The binder covers a surface of ribosome-binding factor A made up of several strands, the helices beside them and nearby loops. It is an 88-residue minibinder with four helices.

Target sequence: MSNNKIQRINSELEKQISYVINYGLKDPRTQGGMISVLRVNAATDLKTAKVYLSFLNVEDPKETLKAIRSAAGFIKNELKHRMDIRNIPDLTFVLDDSIEYGMKITDIINKLNITDDKNED

Starting binder: SRRKLKRAAKKLFKEIKKESKKQPEANAQLYMIVKPAKSMVQGEYPDPKKDLKFLENAIKWAEKNGMTKVANALKEFYEAAKEDIKSQ

Predicted structure:
């Protein structure tokens, strides 16, 4: 599979998984704090995908991760209805504390064209 | 309100860049904050109530982790975002 195609799939998975986690889960362990999908790394054969998560203000990260992992089948099934790909990969959820997000922070900020405009009308 | 939001965002992103270099172990969480803040600067509020709630949680997180300048910048950004949402 081409690098461009897998990157587009990763981006779409990131959006759709984020939606299902934030709006579709009912487990109390997923209802506190904030949960973000930072990146998705799907295998080129689309059989599996790693989903990298980060939490803000979650009381028990291990329990929240456990709840999300227990919902992996539900999330995959929701994705079948939401996405235009033939096969939704099996999802593996991991917590991500990578320091390399510093480059993504810098990239996002540099791409924003924030100017000190005197008039915004 | 748009001007106030953009000024607050500039301060916020400056402080986040400093903390990202100072405490790189927090980069995942700082990235969680930068992404939705960028969308708000661009006028995008997918769910205004949740967007504001996220900023409230980000402020609490920054305070808990001793990131006083980030927390203060987030508070200013939060107030500007409330005004911007109301004006839309």
């Amino acid at each position: 599979m081409s690098n461009n195609k897998i990157q587009r799939i990763n981006s779409e998975l990131e959006k759709q998984i984020s939606y299902v986690i934030n709006y579709g889960l009912k487990d109390p362990r997923t209802q506190g704090g904030m949960i973000s999908v930072l990146r998705v790394n799907a295998a080129t054969d689309l059989k599996t995908a790693k989903v990298y998560l980060s939490f803000l203000n979650v009381e028990d990260p291990k329990e929240t991760l456990k709840a999300i992992r227990s919902a992996a089948g539900f999330i995959k099934n929701e994705l079948k209805h939401r996405m235009d790909i033939r096969n939704i990969p099996d999802l593996t959820f991991v917590l991500d504390d990578s320091i390399e997000y510093g480059m993504k922070i810098t990239d996002i900020i540099n791409k924003l064209n924030i100017t000190d405009d005197k008039n915004e009308d | 309100s748009r001007r106030k939001l953009k000024r607050a965002a500039k301060k916020l992103f400056k402080e986040i860049k400093k903390e990202s270099k100072k405490q790189p172990e927090a980069n995942a969480q700082l990235y969680m904050i930068v992404k939705p803040a960028k969308s708000m600067v661009q006028g995008e509020y997918p769910d205004p109530k949740k967007d504001l709630k996220f900023l409230e949680n980000a402020i609490k997180w920054a305070e808990k982790n001793g990131m006083t300048k980030v927390a203060n910048a987030l508070k200013e950004f939060y107030e500007a975002a409330k005004e911007d949402i109301k004006s839309q």

All structures and outcomes here come from computation, with nothing measured in the laboratory. Each variant is built on and compared with the parent, the best design so far, initially the starting binder. Mutations are always in the binder.

## Variant 1

Problem: Ser39, in helix 2, has no lasting contact with the target. What does proline in its place do?

Solution: The variant ranks far worse, and the model cannot place it reliably. Proline lacks a backbone hydrogen-bond donor and probably disrupts this interface helix.

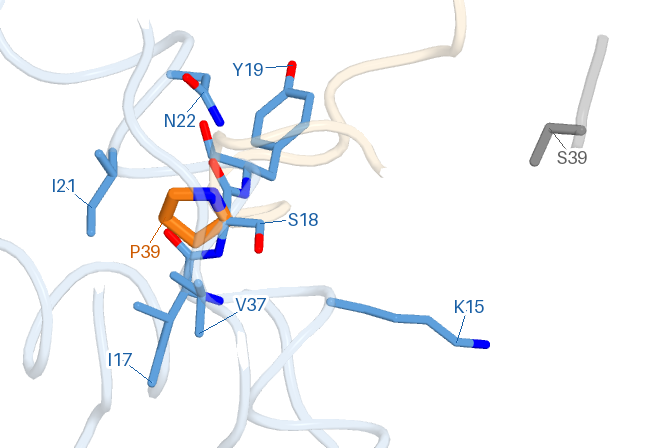
Proline (orange) in place of Ser39 (gray), overlaid on the parent's pose near target Ser18, Tyr19 and Asn22 (blue). These views use one predicted model apiece and draw its polar contacts as dashes; the description keeps to bonds found in a majority of the models.

## Variant 2

Problem: Ala28 touches target Tyr101, Met32 lies on the target's strands, and Lys60 grazes target Asn57. What if they become serine, glutamine and histidine, respectively?

Solution: Predicted affinity falls sharply, and no dependable complex emerges. Polar glutamine may suit target Met34 and Leu56 poorly, though its effect is not isolated.

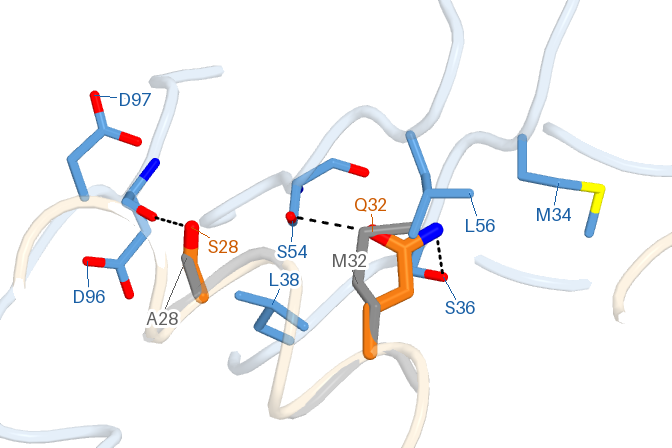
Glutamine and serine in place of Met32 and Ala28, with target Met34, Leu56 and Asp97.

## Variant 3

Problem: Gln29 meets target Leu56, while Lys50 and, faintly, Asp47 touch target Tyr23. How do phenylalanines in place of Gln29 and Asp47 fare, with histidine in place of Lys50?

Solution: By the model, this variant is far less likely to bind, and its position is uncertain. A ring at 29 might crowd the target's strands.

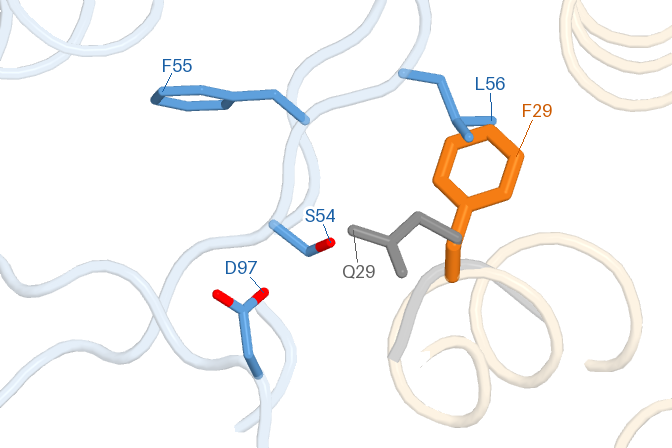
Phenylalanine in place of Gln29, overlaid on the parent's pose near target Phe55 and Leu56.

## Variant 4

Problem: Lys38, in helix 2, rests against target Ile108 and Leu112. Does methionine in its place matter?

Solution: Predicted affinity is essentially unchanged, so the parent stays. Methionine keeps both contacts and adds target Lys111, while binder Val34 loses target Ile105. Lysine's charge seems dispensable here.

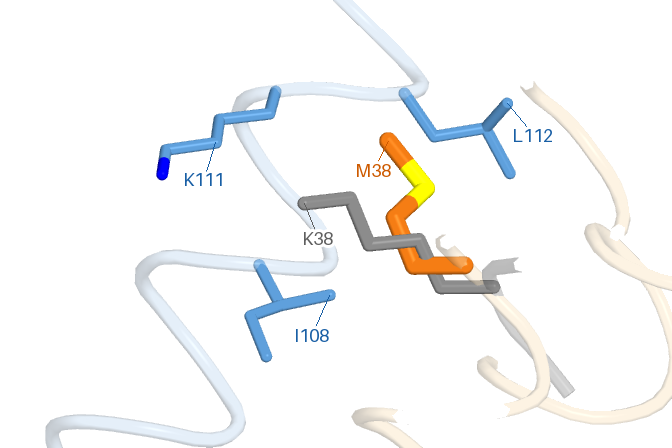
Methionine in place of Lys38, with target Ile108, Lys111 and Leu112.

## Variant 5

Problem: Ala28 meets target Tyr101, Asp47 brushes target Tyr23, and Phe54 covers target Met34 and Leu56. What do phenylalanine, threonine and tryptophan in their respective places do?

Solution: The variant ranks worse, with no trustworthy placement. Either enlarged side chain, at 28 or 54, may be too bulky.

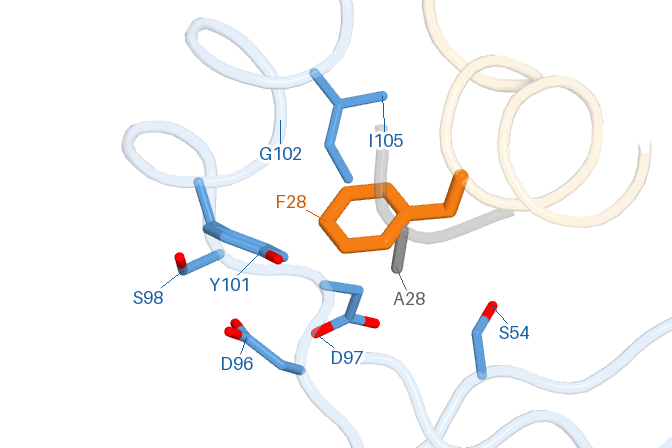
Phenylalanine in place of Ala28, with target Asp97 and Tyr101.

## Variant 6

Problem: Gln29, in helix 2, lies against target Leu56. What does threonine in its place do alone?

Solution: It is predicted to weaken binding greatly, leaving the complex unresolved. Shorter and branched near the backbone, threonine may lack the necessary reach or suit the helix poorly.

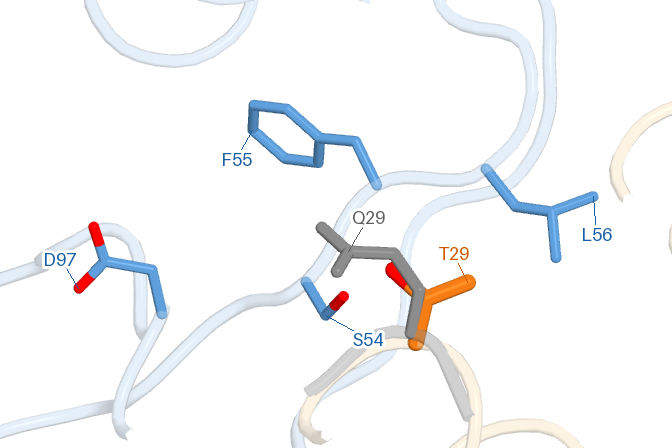
Threonine in place of Gln29, with target Ser54, Leu56 and Asp97.

## Variant 7

Problem: Ser20 skims target Gly102 and Ile105, Asn27 hydrogen-bonds to the backbone of target Ile99, and Met32 sits on the strands. What if they become alanine, leucine and phenylalanine, respectively?

Solution: Predicted affinity decreases steeply, and no clear binding arrangement appears. Leucine's side chain cannot hydrogen-bond and phenylalanine is stiffer than methionine, so either could contribute.

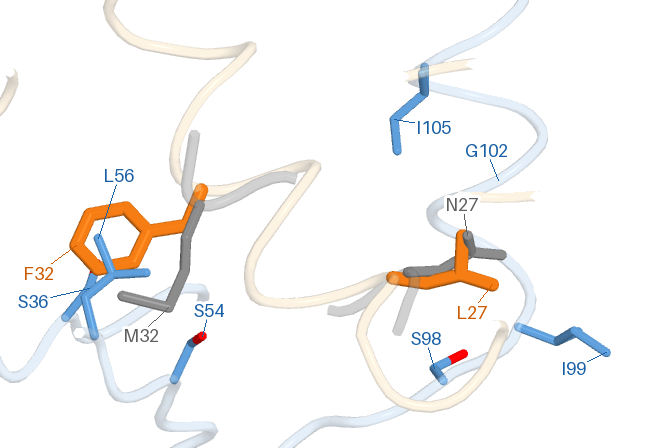
Phenylalanine and leucine in place of Met32 and Asn27, with target Leu56 and Ile99.

## Variant 8

Problem: Glu25 grazes target Ile99, Tyr31 spans target Tyr101, Lys104, Ile105 and Ile108, and Trp61 meets target Leu56. How do aspartate, valine and leucine fare in their respective places?

Solution: The variant ranks worse and cannot be positioned with confidence. Losing two aromatic rings plausibly removes useful hydrophobic packing.

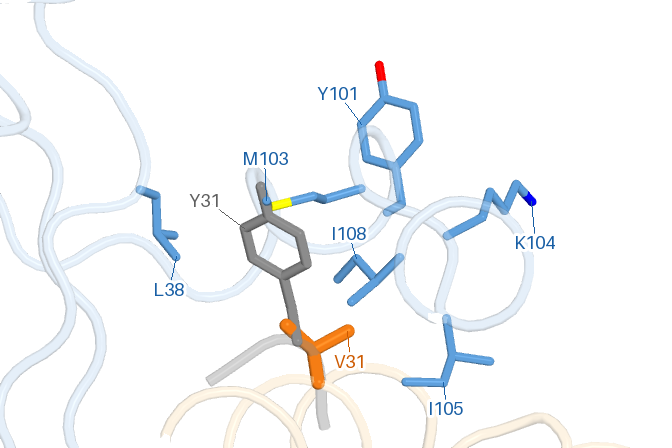
Valine in place of Tyr31, with target Tyr101, Ile105 and Ile108.

## Variant 9

Problem: Lys10 touches target Asp116, and Ala28 target Tyr101. What follows from glycine in place of Lys10 and isoleucine in place of Ala28?

Solution: Predicted affinity falls. Glycine only brushes target Ile114. Isoleucine adds target Asp97, but binder Pro24 and Asn27 lose target Ile99, perhaps pushed away by the added bulk.

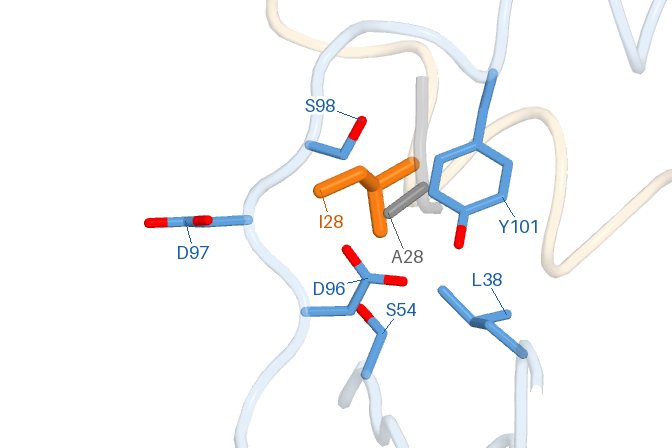
Isoleucine in place of Ala28, with target Asp97 and Tyr101.

## Variant 10

Problem: Lys6 forms a salt bridge with target Glu120, and Ala28 faces target Tyr101. What does leucine in place of each do?

Solution: Binding is less likely, by the model. The salt bridge goes, while Leu28 adds target Leu38 and Ser54. Despite gains elsewhere, the contacts with target Ile99 vanish again, suggesting crowding at 28.

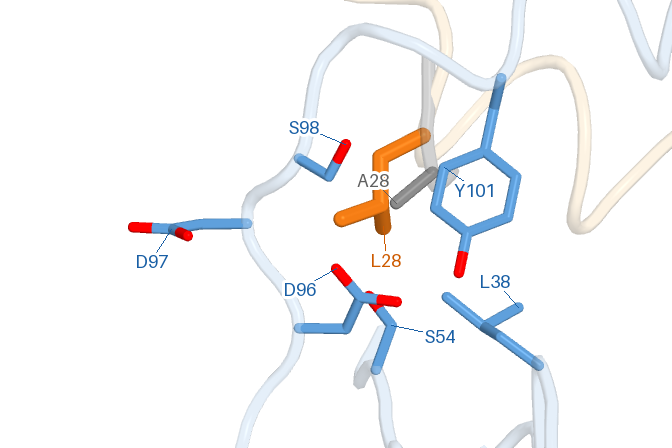
Leucine in place of Ala28, with target Leu38, Ser54 and Tyr101.

## Variant 11

Problem: Binder Asn57, in helix 3, touches target Met34 and hydrogen-bonds with the target's own Asn57. What does glutamine in its place do?

Solution: The variant ranks better and becomes the parent. Gln57 keeps the same contacts, and binder Lys10 gains target Ile114. The longer side chain may ease hydrogen-bond geometry, but the contacts offer no clear explanation.

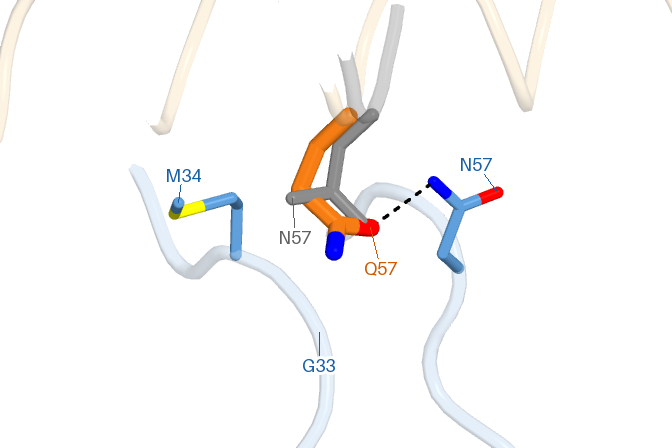
Glutamine in place of binder Asn57, with target Gly33, Met34 and Asn57.

## Variant 12

Problem: In this parent, Ala28 touches target Asp97 and Tyr101, and loop residue Asp47 hydrogen-bonds to target Tyr23. What if they become methionine and valine, respectively?

Solution: Predicted affinity decreases. Met28 adds target Leu38, Ser54 and Asp96, and Val47 touches Tyr23 without a hydrogen bond. Binder Asn27 loses its bond to target Ile99, again suggesting that bulk at 28 displaces its neighbours.

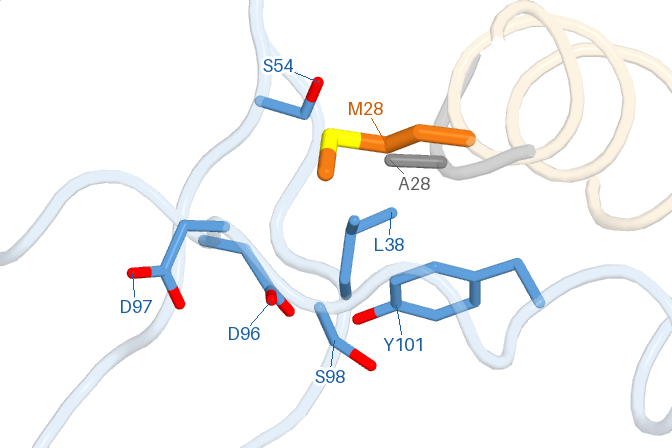
Methionine in place of Ala28, with target Leu38, Asp96 and Tyr101.

## Variant 13

Problem: Met32 contacts two target strands, from Met34 to Ser36 and from Ser54 to Leu56. How does leucine in its place fare?

Solution: It ranks far worse. Leucine loses target Met34, Ile35 and Phe55. Hydrophobicity alone seems insufficient where methionine's long, unbranched chain fits.

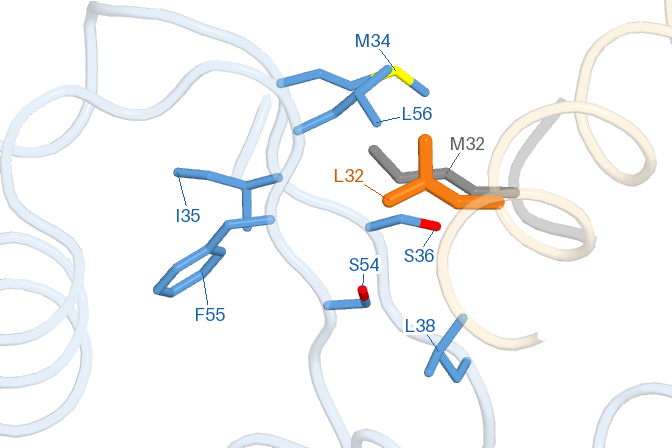
Leucine in place of Met32, with target Met34, Ser36, Ser54 and Leu56.

## Variant 14

Problem: In helix 3, Asp51 has no persistent target contact, and Phe54 covers target Met34 and Leu56. What do valine in place of Asp51 and glutamine in place of Phe54 do?

Solution: Predicted affinity rises, and both mutations carry forward. Val51 stays off the target, and Gln54 keeps only Met34. Binder Ile33 gains target Leu56, Lys50 gains target Asn22, and Lys35 bonds to the backbone of target Val37. Removing the ring may let the binder settle closer, though neither mutation is tested alone.

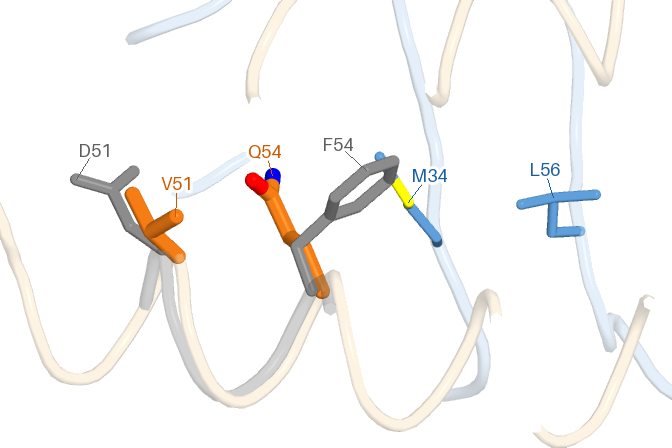
Glutamine and valine in place of Phe54 and Asp51, with target Met34 and Leu56.

## Variant 15

Problem: Phe13, in helix 1, meets target Ile109 and Leu112, Gln54 touches target Met34, and Lys69 has no regular target partner. What if they become leucine, methionine and aspartate, respectively?

Solution: Together they are predicted to weaken binding. Met54 keeps Met34, but Leu13 loses Leu112, possibly being too small. Binder Ile33 and Lys64 also lose target Leu56 and Asn57, respectively.

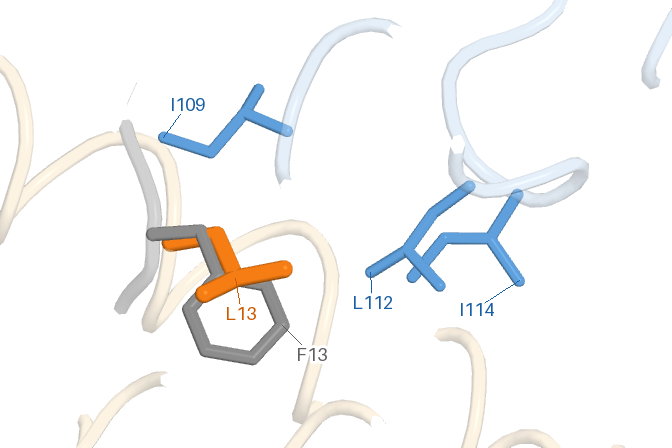
Leucine in place of Phe13, with target Ile109, Leu112 and Ile114.

## Variant 16

Problem: Pro36, in helix 2, grazes target Met34, while Val41 and Asp84 lack stable target contacts. How do leucines in place of Pro36 and Val41 fare, with glutamate in place of Asp84?

Solution: Predicted affinity increases, and all three are kept. Leu36 rests on Met34, Leu41 skims target Leu112 and Ile114, and Glu84 stays clear. Binder Gln29 bonds to the backbone of target Phe55 and Pro46 gains target Tyr19 and Tyr23, though Val34 loses target Ile105. Replacing proline may steady the helix, but its share is unknown.

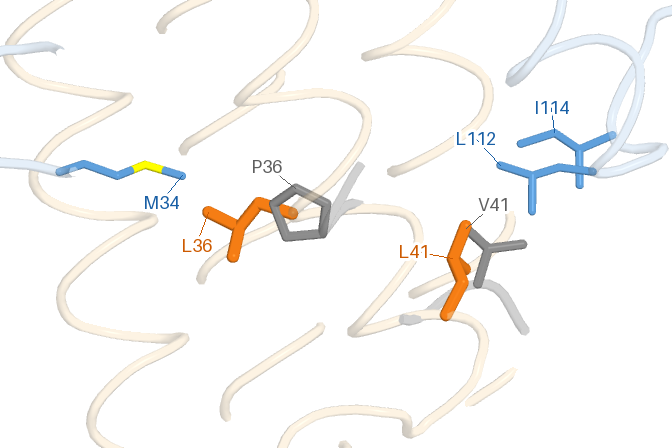
Leucines in place of Pro36 and Val41, with target Met34, Leu112 and Ile114.

## What the predictions favor

Variant 16 is the best overall and ranks far better than the start. It carries Leu36, Leu41, Val51, Gln54, Gln57 and Glu84.

Final binder: SRRKLKRAAKKLFKEIKKESKKQPEANAQLYMIVKLAKSMLQGEYPDPKKVLKQLEQAIKWAEKNGMTKVANALKEFYEAAKEEIKSQ

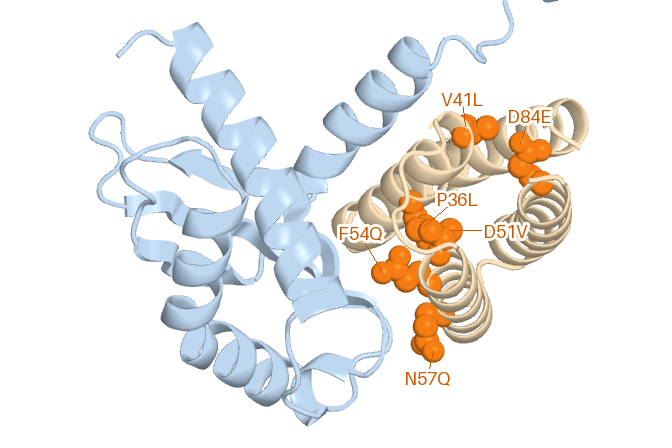
The final complex, with the target pale blue, the binder pale orange and side chains changed from the start as orange spheres.

Binder helix 2 carries the core of the modelled interface. Against the target's strands, single mutations support flexible methionine at 32 and glutamine at 29, which in the final design hydrogen-bonds to target Ser54, Phe55 and Asp97. Against the target helix running from Ile99 to Leu112, combined mutations suggest a hydrogen-bonding asparagine at 27, a small alanine at 28 and aromatic rings at 13 and 31. Position 38 accepts lysine or methionine.

Around target Met34, the predictions favor glutamine at binder position 57 and, less certainly, glutamine at 54 and leucine at 36. They argue against proline within helix 2, shorter branched residues at 29 or 32, and bulk at 28, where extra contacts repeatedly accompany the loss of the hydrogen bond to target Ile99.